The target is a YfcL family protein from Thalassotalea.

Target sequence: MVHLSDLYHHFDQLAAQDVISDELFASSYIRGFIALSAGEFGDENQVISTPLIEHVSESMTAARTELSPSDREVVKCYWHQLIEQLAVKG

Starting minibinder sequence: SLPRMLRRMAHFLAGIDENTRVSPEDTREIFLLAADPGSSEEEVKELLRKVFPSLSEEQLAFWAKILKKLAKRIVEREAAQ

Modelled complex:
Amino acid sequence: MVHLSDLYHHFDQLAAQDVISDELFASSYIRGFIALSAGEFGDENQVISTPLIEHVSESMTAARTELSPSDREVVKCYWHQLIEQLAVKG
Amino acid sequence: SLPRMLRRMAHFLAGIDENTRVSPEDTREIFLLAADPGSSEEEVKELLRKVFPSLSEEQLAFWAKILKKLAKRIVEREAAQ
Repeated sequence: MVHLSDLYHHFDQLAAQDVISDELFASSYIRGFIALSAGEFGDENQVISTPLIEHVSESMTAARTELSPSDREVVKCYWHQLIEQLAVKG
Repeated sequence: SLPRMLRRMAHFLAGIDENTRVSPEDTREIFLLAADPGSSEEEVKELLRKVFPSLSEEQLAFWAKILKKLAKRIVEREAAQ
């Protein structure tokens, strides 16, 4: 069971590695979408839910033209990987 | 274009502090400063202090460093399009 605060902590740990990478870019970008969506589903203690994941996915799809094709693919691949990690428990 | 770059920066900023809504003007100021290769992390940190008053000194230093890296990538990718 993963709480939203756990995911933010994960993003903080990744960024603390002081590496300019596709992973840093994608996680930081996605973090913003999560933060903008999260208020509809609870506070930071919420359990990360399928509705939240779907809302974030829809928001990123709607905004896809903000990114170059290459950055769009980087973000999409990272998001899918993250969703798989979040779904490990069931 | 600058509007597209600012929309990307706005998403990075939204993730910093859930309790702070960053205005378009502050987004522009942060982006332009962070993207300037001549600016220091300390200069960016001081601007972030004004926009995110609830962040600790450690958080401000952390995000100043990260935002300069992200802004640099935004500029590089925009130039490549």

All structures and effects on binding are computed rather than measured, and reflect how a structure prediction model judges the interface.

## Design 1: S39A and E57D

Replacing loop residue S39 with alanine and E57 in helix 4 with aspartate strengthens the modelled interaction. Neither position holds a steady contact with the target before or after, so the contacts do not explain the gain. Both replacements enter the parent sequence, the best so far and the basis of the next design.

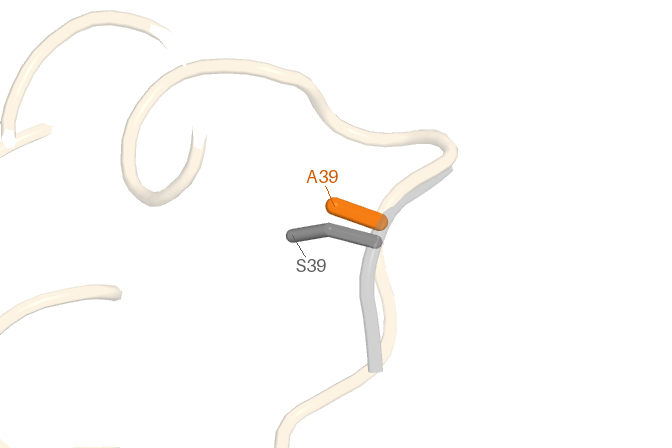
S39A, with no target residue near enough to draw; close-ups show the old side chain in gray, the new in orange and target residues in blue. The close-ups each come from a single predicted structure, whose polar contacts are dashed; a bond that most other predictions lack is treated as absent in the text.

## Design 2: R4P

With R4P, early in helix 1, the design comes out far ahead in the prediction. Proline rests against target E66 as arginine did, while binder R7 gains a salt bridge to that glutamate and binder R8 and R77 give up some contacts. Proline is often tolerated at the start of a helix, and may steady this one or ease the crowding of positive charge around target E66. P4 is carried forward.

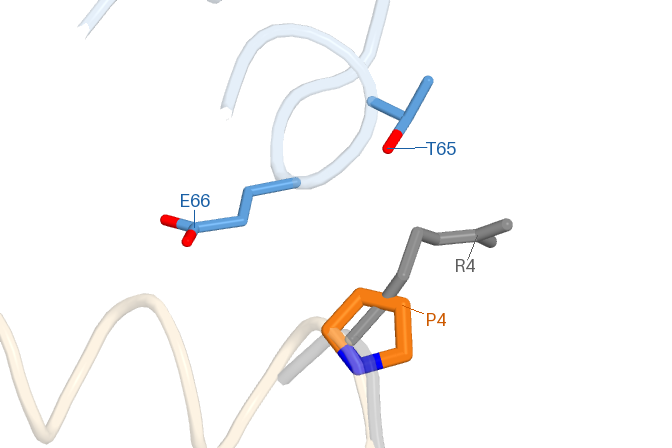
R4P beside target T65 and E66.

## Design 3: E18F and K69V

Combining E18F in a loop with K69V in helix 4 makes the modelled interaction much weaker. Binder E18 hydrogen-bonds to target Y8, whereas phenylalanine lies against target A38, D43 and E44. Valine loses the lysine's salt bridge to target D18 and only grazes target L24. Either lost polar contact could account for the decline.

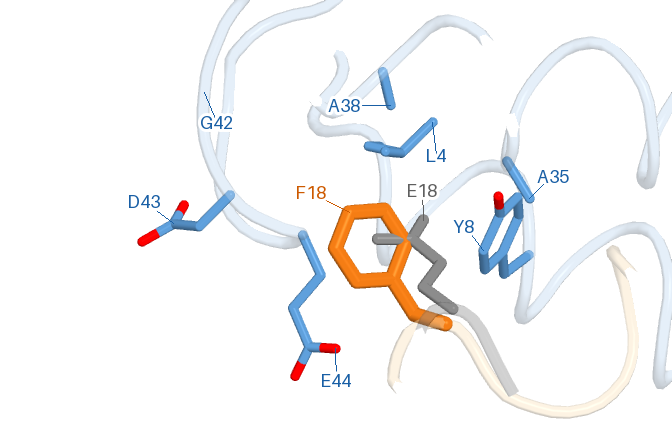
E18F with nearby target residues, including Y8, A35, A38, D43 and E44.

## Design 4: E18R and R73K

E18R, paired with R73K in helix 4, falls far behind the parent sequence in the prediction. Binder R18 still touches target Y8 and A35, but lacks the hydrogen bond and brings positive charge close to target R31. Lysine at position 73 keeps the salt bridge to target D22 but loses the one to D71, suggesting that arginine's broad guanidinium group spans the two aspartates better. The two effects cannot be separated here.

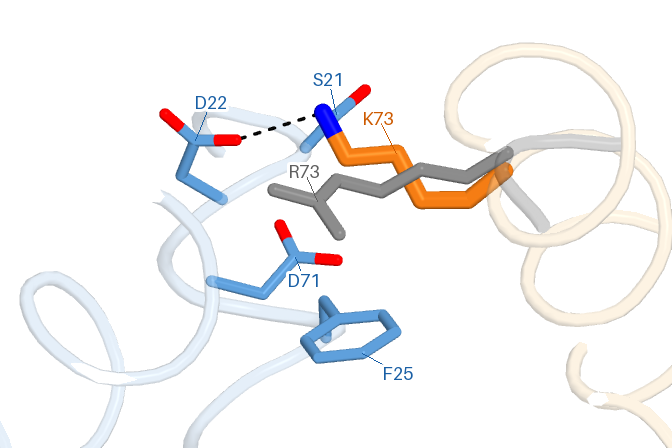
R73K with target S21, D22, F25 and D71.

## Design 5: K69Y and L70E

The adjacent helix 4 replacements K69Y and L70E greatly weaken the modelled interaction. Tyrosine touches target I20 and forfeits the salt bridge to target D18. Binder L70 covers target L24, F25 and S28, while glutamate only brushes F25. A carboxylate probably suits this largely nonpolar patch poorly, though the missing salt bridge may also matter.

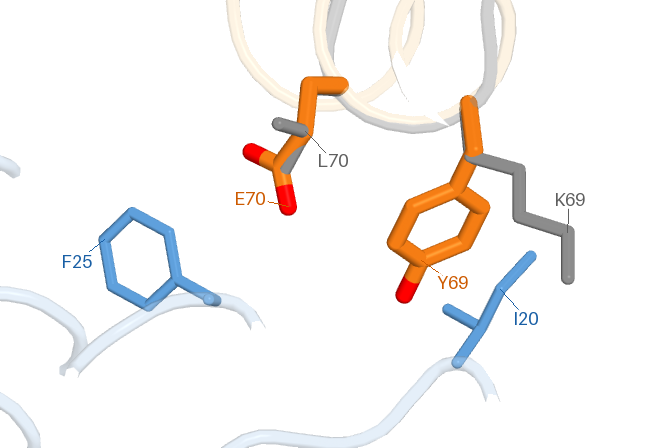
K69Y and L70E near target I20 and F25, with the old binder laid onto the new pose.

## Design 6: H11F and F62R

The prediction places H11F in helix 1, together with F62R in helix 4, far behind. In the parent sequence, H11 sits against target Y29 and F33 and hydrogen-bonds to target E66, while F62 lies on target D12, A15 and A16. Phenylalanine cannot supply that hydrogen bond, but the variant cannot be placed reliably on the target, so the cause remains open.

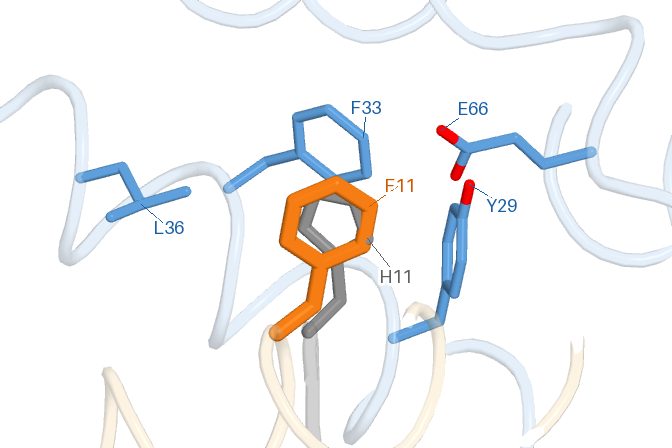
H11F with target Y29, F33, L36 and E66.

## Design 7: A14I and F62Y

When A14I in helix 1 accompanies F62Y, the modelled interaction gets much weaker. Isoleucine meets target G32 and L36 as alanine did, and tyrosine adds hydrogen bonds to the backbone of target D12 and A16. Elsewhere, however, binder K69 and L70 both lose contact with target L24. Extra bulk at either replaced position may disturb the wider fit.

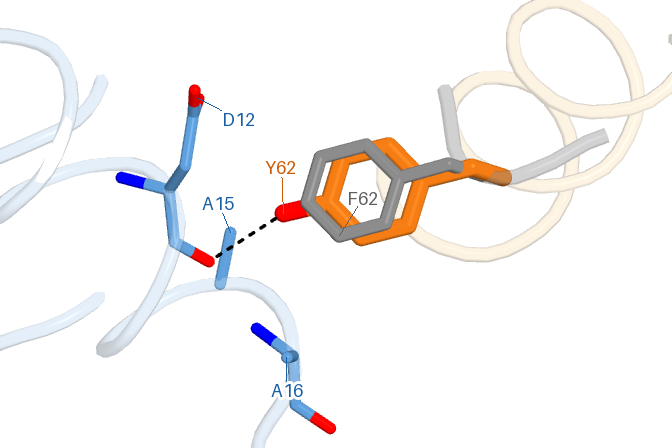
F62Y with target D12, A15 and A16.

## Design 8: F12E

The single helix 1 replacement F12E comes out far behind in the prediction. Phenylalanine lies against target F25, S28 and Y29, whereas glutamate makes only glancing contact with target S28, R31 and G32, and the binder adopts a different pose. The likely reason is the cost of burying a charge against an aromatic surface.

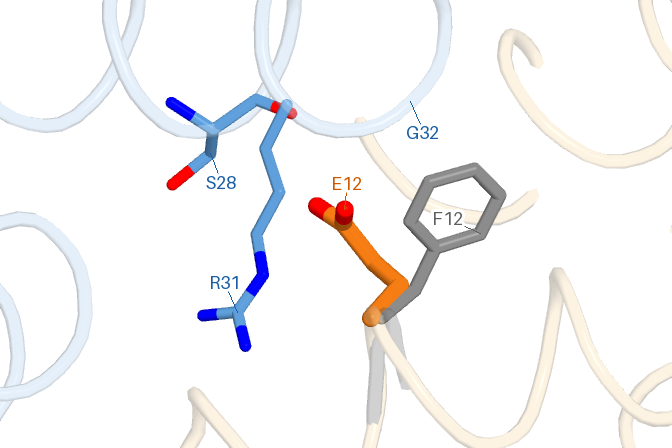
F12E near target S28, R31 and G32, with the old binder laid onto the new pose.

## Design 9: F12I

At the same position, F12I makes the modelled interaction stronger. Isoleucine retains the contacts with target F25, S28 and Y29. Around it, binder I66 now reaches target L24, binder I74 reaches target F25 and binder R8 settles against target E66, although binder L70 leaves target S28. A smaller side chain that is still hydrophobic may let both helices seat more closely. I12 joins the parent sequence.

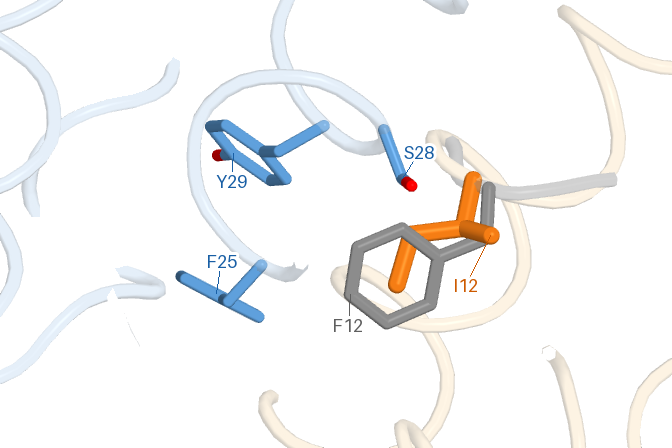
F12I with target F25, S28 and Y29.

## Design 10: L70F

L70F leaves the design far behind its parent sequence in the prediction. The ring keeps leucine's contacts with target L24 and F25 and adds S28, but binder W63 parts from target R31 and binder I66 from target A15. The larger side chain may lever the earlier part of helix 4 out of position.

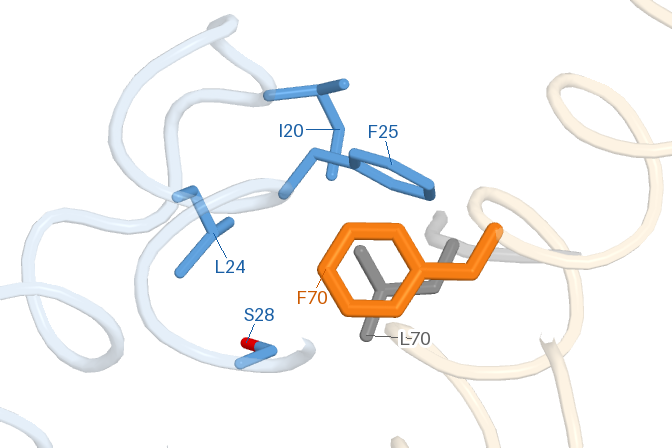
L70F with target I20, L24, F25 and S28.

## Design 11: R73E

Reversing a charge with R73E sharply weakens the modelled interaction. Arginine forms salt bridges with target D22 and D71, whereas glutamate touches only target S21, hydrogen-bonding to its backbone. The pose shifts, with binder R8 taking over the two aspartates and binder P4 and R7 leaving target E66. This acidic site appears to call for a positive partner.

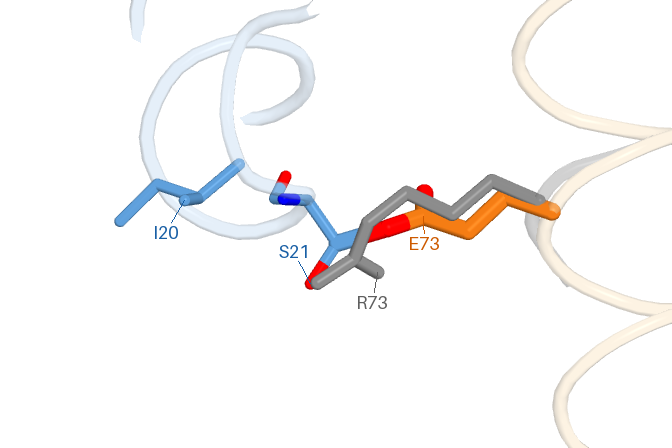
R73E near target I20 and S21, with the old binder laid onto the new pose.

## Design 12: I66V

The helix 4 replacement I66V comes out about level in the prediction. Valine, one carbon smaller, keeps the contact with target L24 and loses that with A15, while binder L70 regains target S28. The position seems to tolerate modest trimming, and the parent sequence retains I66.

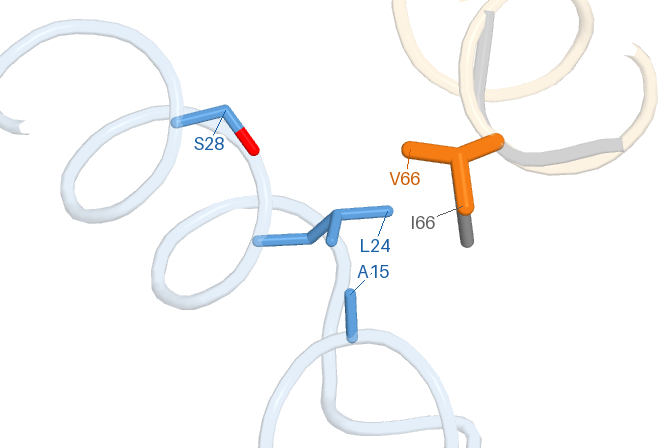
I66V with target A15, L24 and S28.

## Design 13: L70P

With L70P, the modelled interaction is much weaker. Leucine rests on target L24 and F25, but the proline variant has no dependable placement. Within a helix, proline removes a backbone hydrogen bond and tends to cause a kink, so it probably distorts helix 4 as well as removing the leucine's packing.

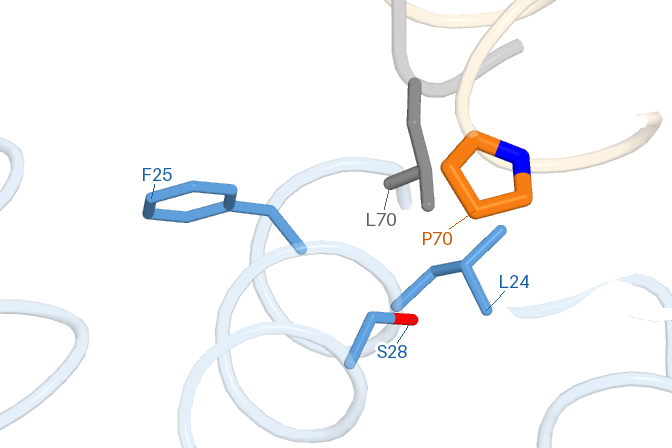
L70P with target L24, F25 and S28.

## Design 14: H11N and F62D

Together, H11N and F62D fall far behind in the prediction. Asparagine preserves the histidine's contacts with target Y29 and F33 and its hydrogen bond to target E66. Aspartate loses the phenylalanine's hold on target D12, A15 and A16, and helix 1 sheds some packing against target E66 and G32. Repulsion between binder D62 and target D12 is plausible, as is a poorer fit of the smaller N11.

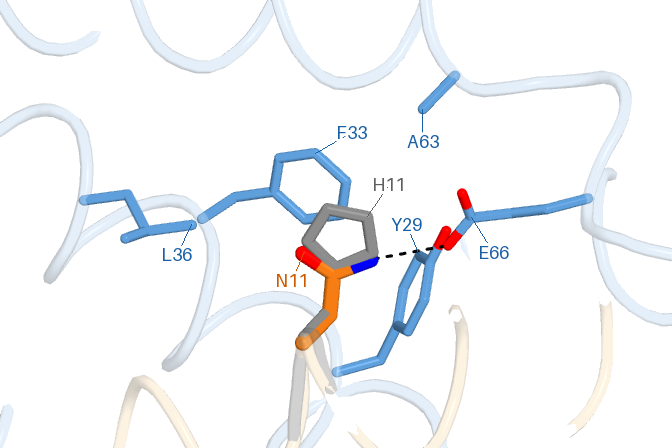
H11N with target Y29, F33, L36, A63 and E66.

## Design 15: R8I and I16V

R8I and I16V, both in helix 1, leave the modelled interaction essentially unchanged. Binder I8 loses the arginine's hydrogen bond to the backbone of target E66, but still touches target Y29, E66 and L67 and adds F25, which binder I12 and I74 no longer reach. Position 16 has no lasting target contact in either form. Gains and losses may cancel, and neither replacement is kept.

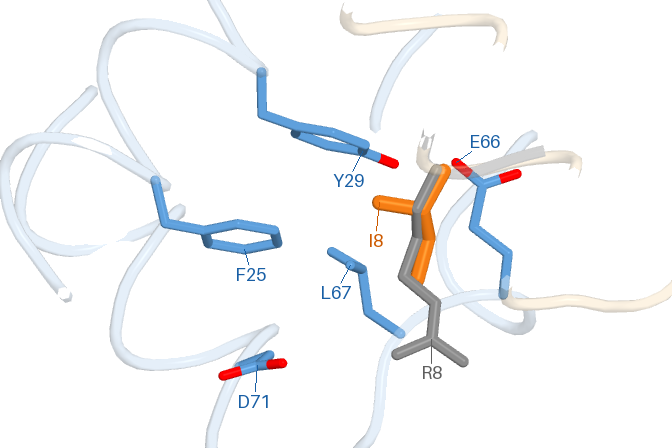
R8I with target F25, Y29, E66, L67 and D71.

## Design 16: F62N

On its own, F62N roughly ties with the parent sequence in the prediction. Asparagine keeps none of the ring's contacts with target D12, A15 and A16, so that packing appears dispensable. The earlier declines involving position 62 therefore more likely reflect the particular residues introduced or their accompanying replacements. The parent sequence keeps F62.

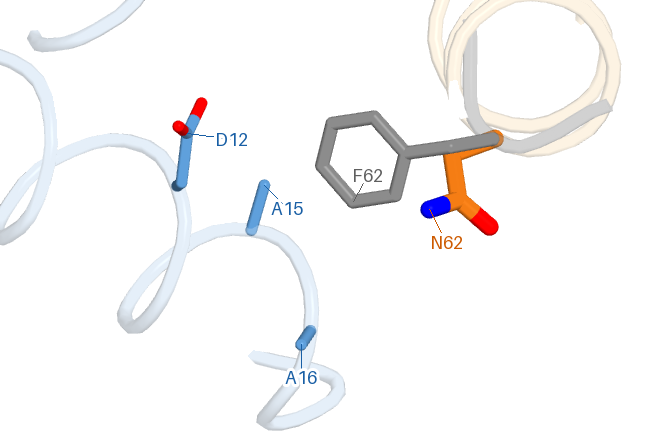
F62N with target D12, A15 and A16.

## Design 17: I12N and I74W

Pairing I12N with I74W in helix 4 makes the modelled interaction far weaker. Asparagine leaves target F25, S28 and Y29 for G32, tryptophan loses the isoleucine's contact with target F25, and the pose shifts. As with F12E, a polar residue at position 12 may be unable to hold the aromatic patch, although the bulky tryptophan could contribute.

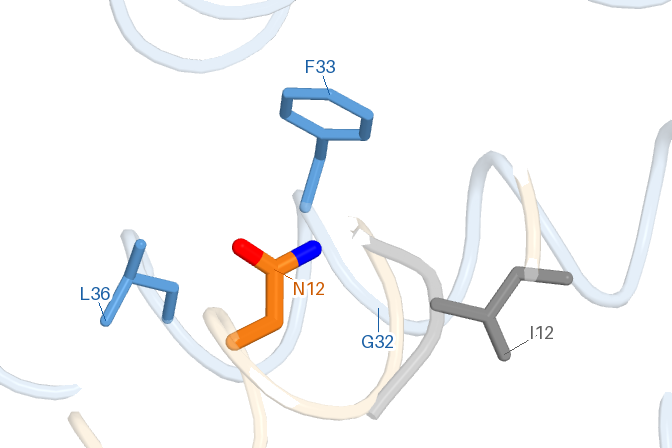
I12N near target G32, F33 and L36, with the old binder laid onto the new pose.

## What the target wants from a binder

The best of the series is design 9, which carries R4P, F12I, S39A and E57D and comes out far ahead of the starting sequence in the prediction, with a confidently modelled interface.

Final sequence: SLPPMLRRMAHILAGIDENTRVSPEDTREIFLLAADPGASEEEVKELLRKVFPSLSDEQLAFWAKILKKLAKRIVEREAAQ

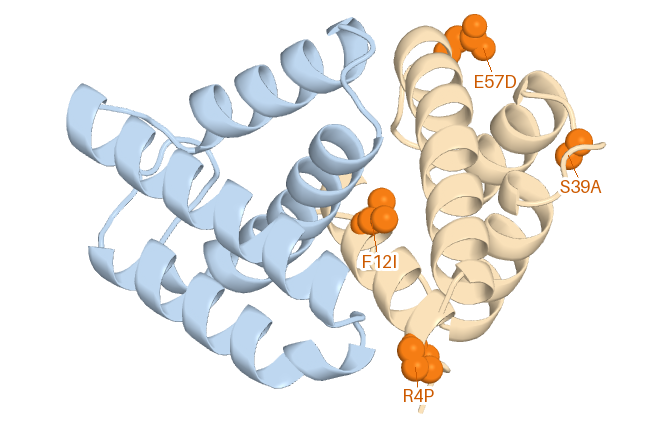
The final complex, with the target in pale blue, the binder in pale orange and the side chains that differ from the start as orange spheres.

The predictions favor a binder whose helices 1 and 4 cover target L24, F25, S28 and Y29 with medium-sized aliphatic side chains. Isoleucine at binder position 12 and leucine at 70 both do better than phenylalanine. Around this patch, they favor positive partners for the target's acidic residues, most clearly binder R73 between target D22 and D71. Proline is preferred to arginine at binder position 4, where it accompanies a salt bridge from binder R7 to target E66.

Evidence from paired replacements also supports, less directly, keeping binder H11 and a small A14, with E18 hydrogen-bonded to target Y8 and K69 paired with target D18. Binder positions 8, 16, 62 and 66 tolerate at least some change. The predictions disfavor glutamate, and probably other polar residues, at binder positions 12 and 70, an aromatic ring or proline at 70, and a negative charge at 73.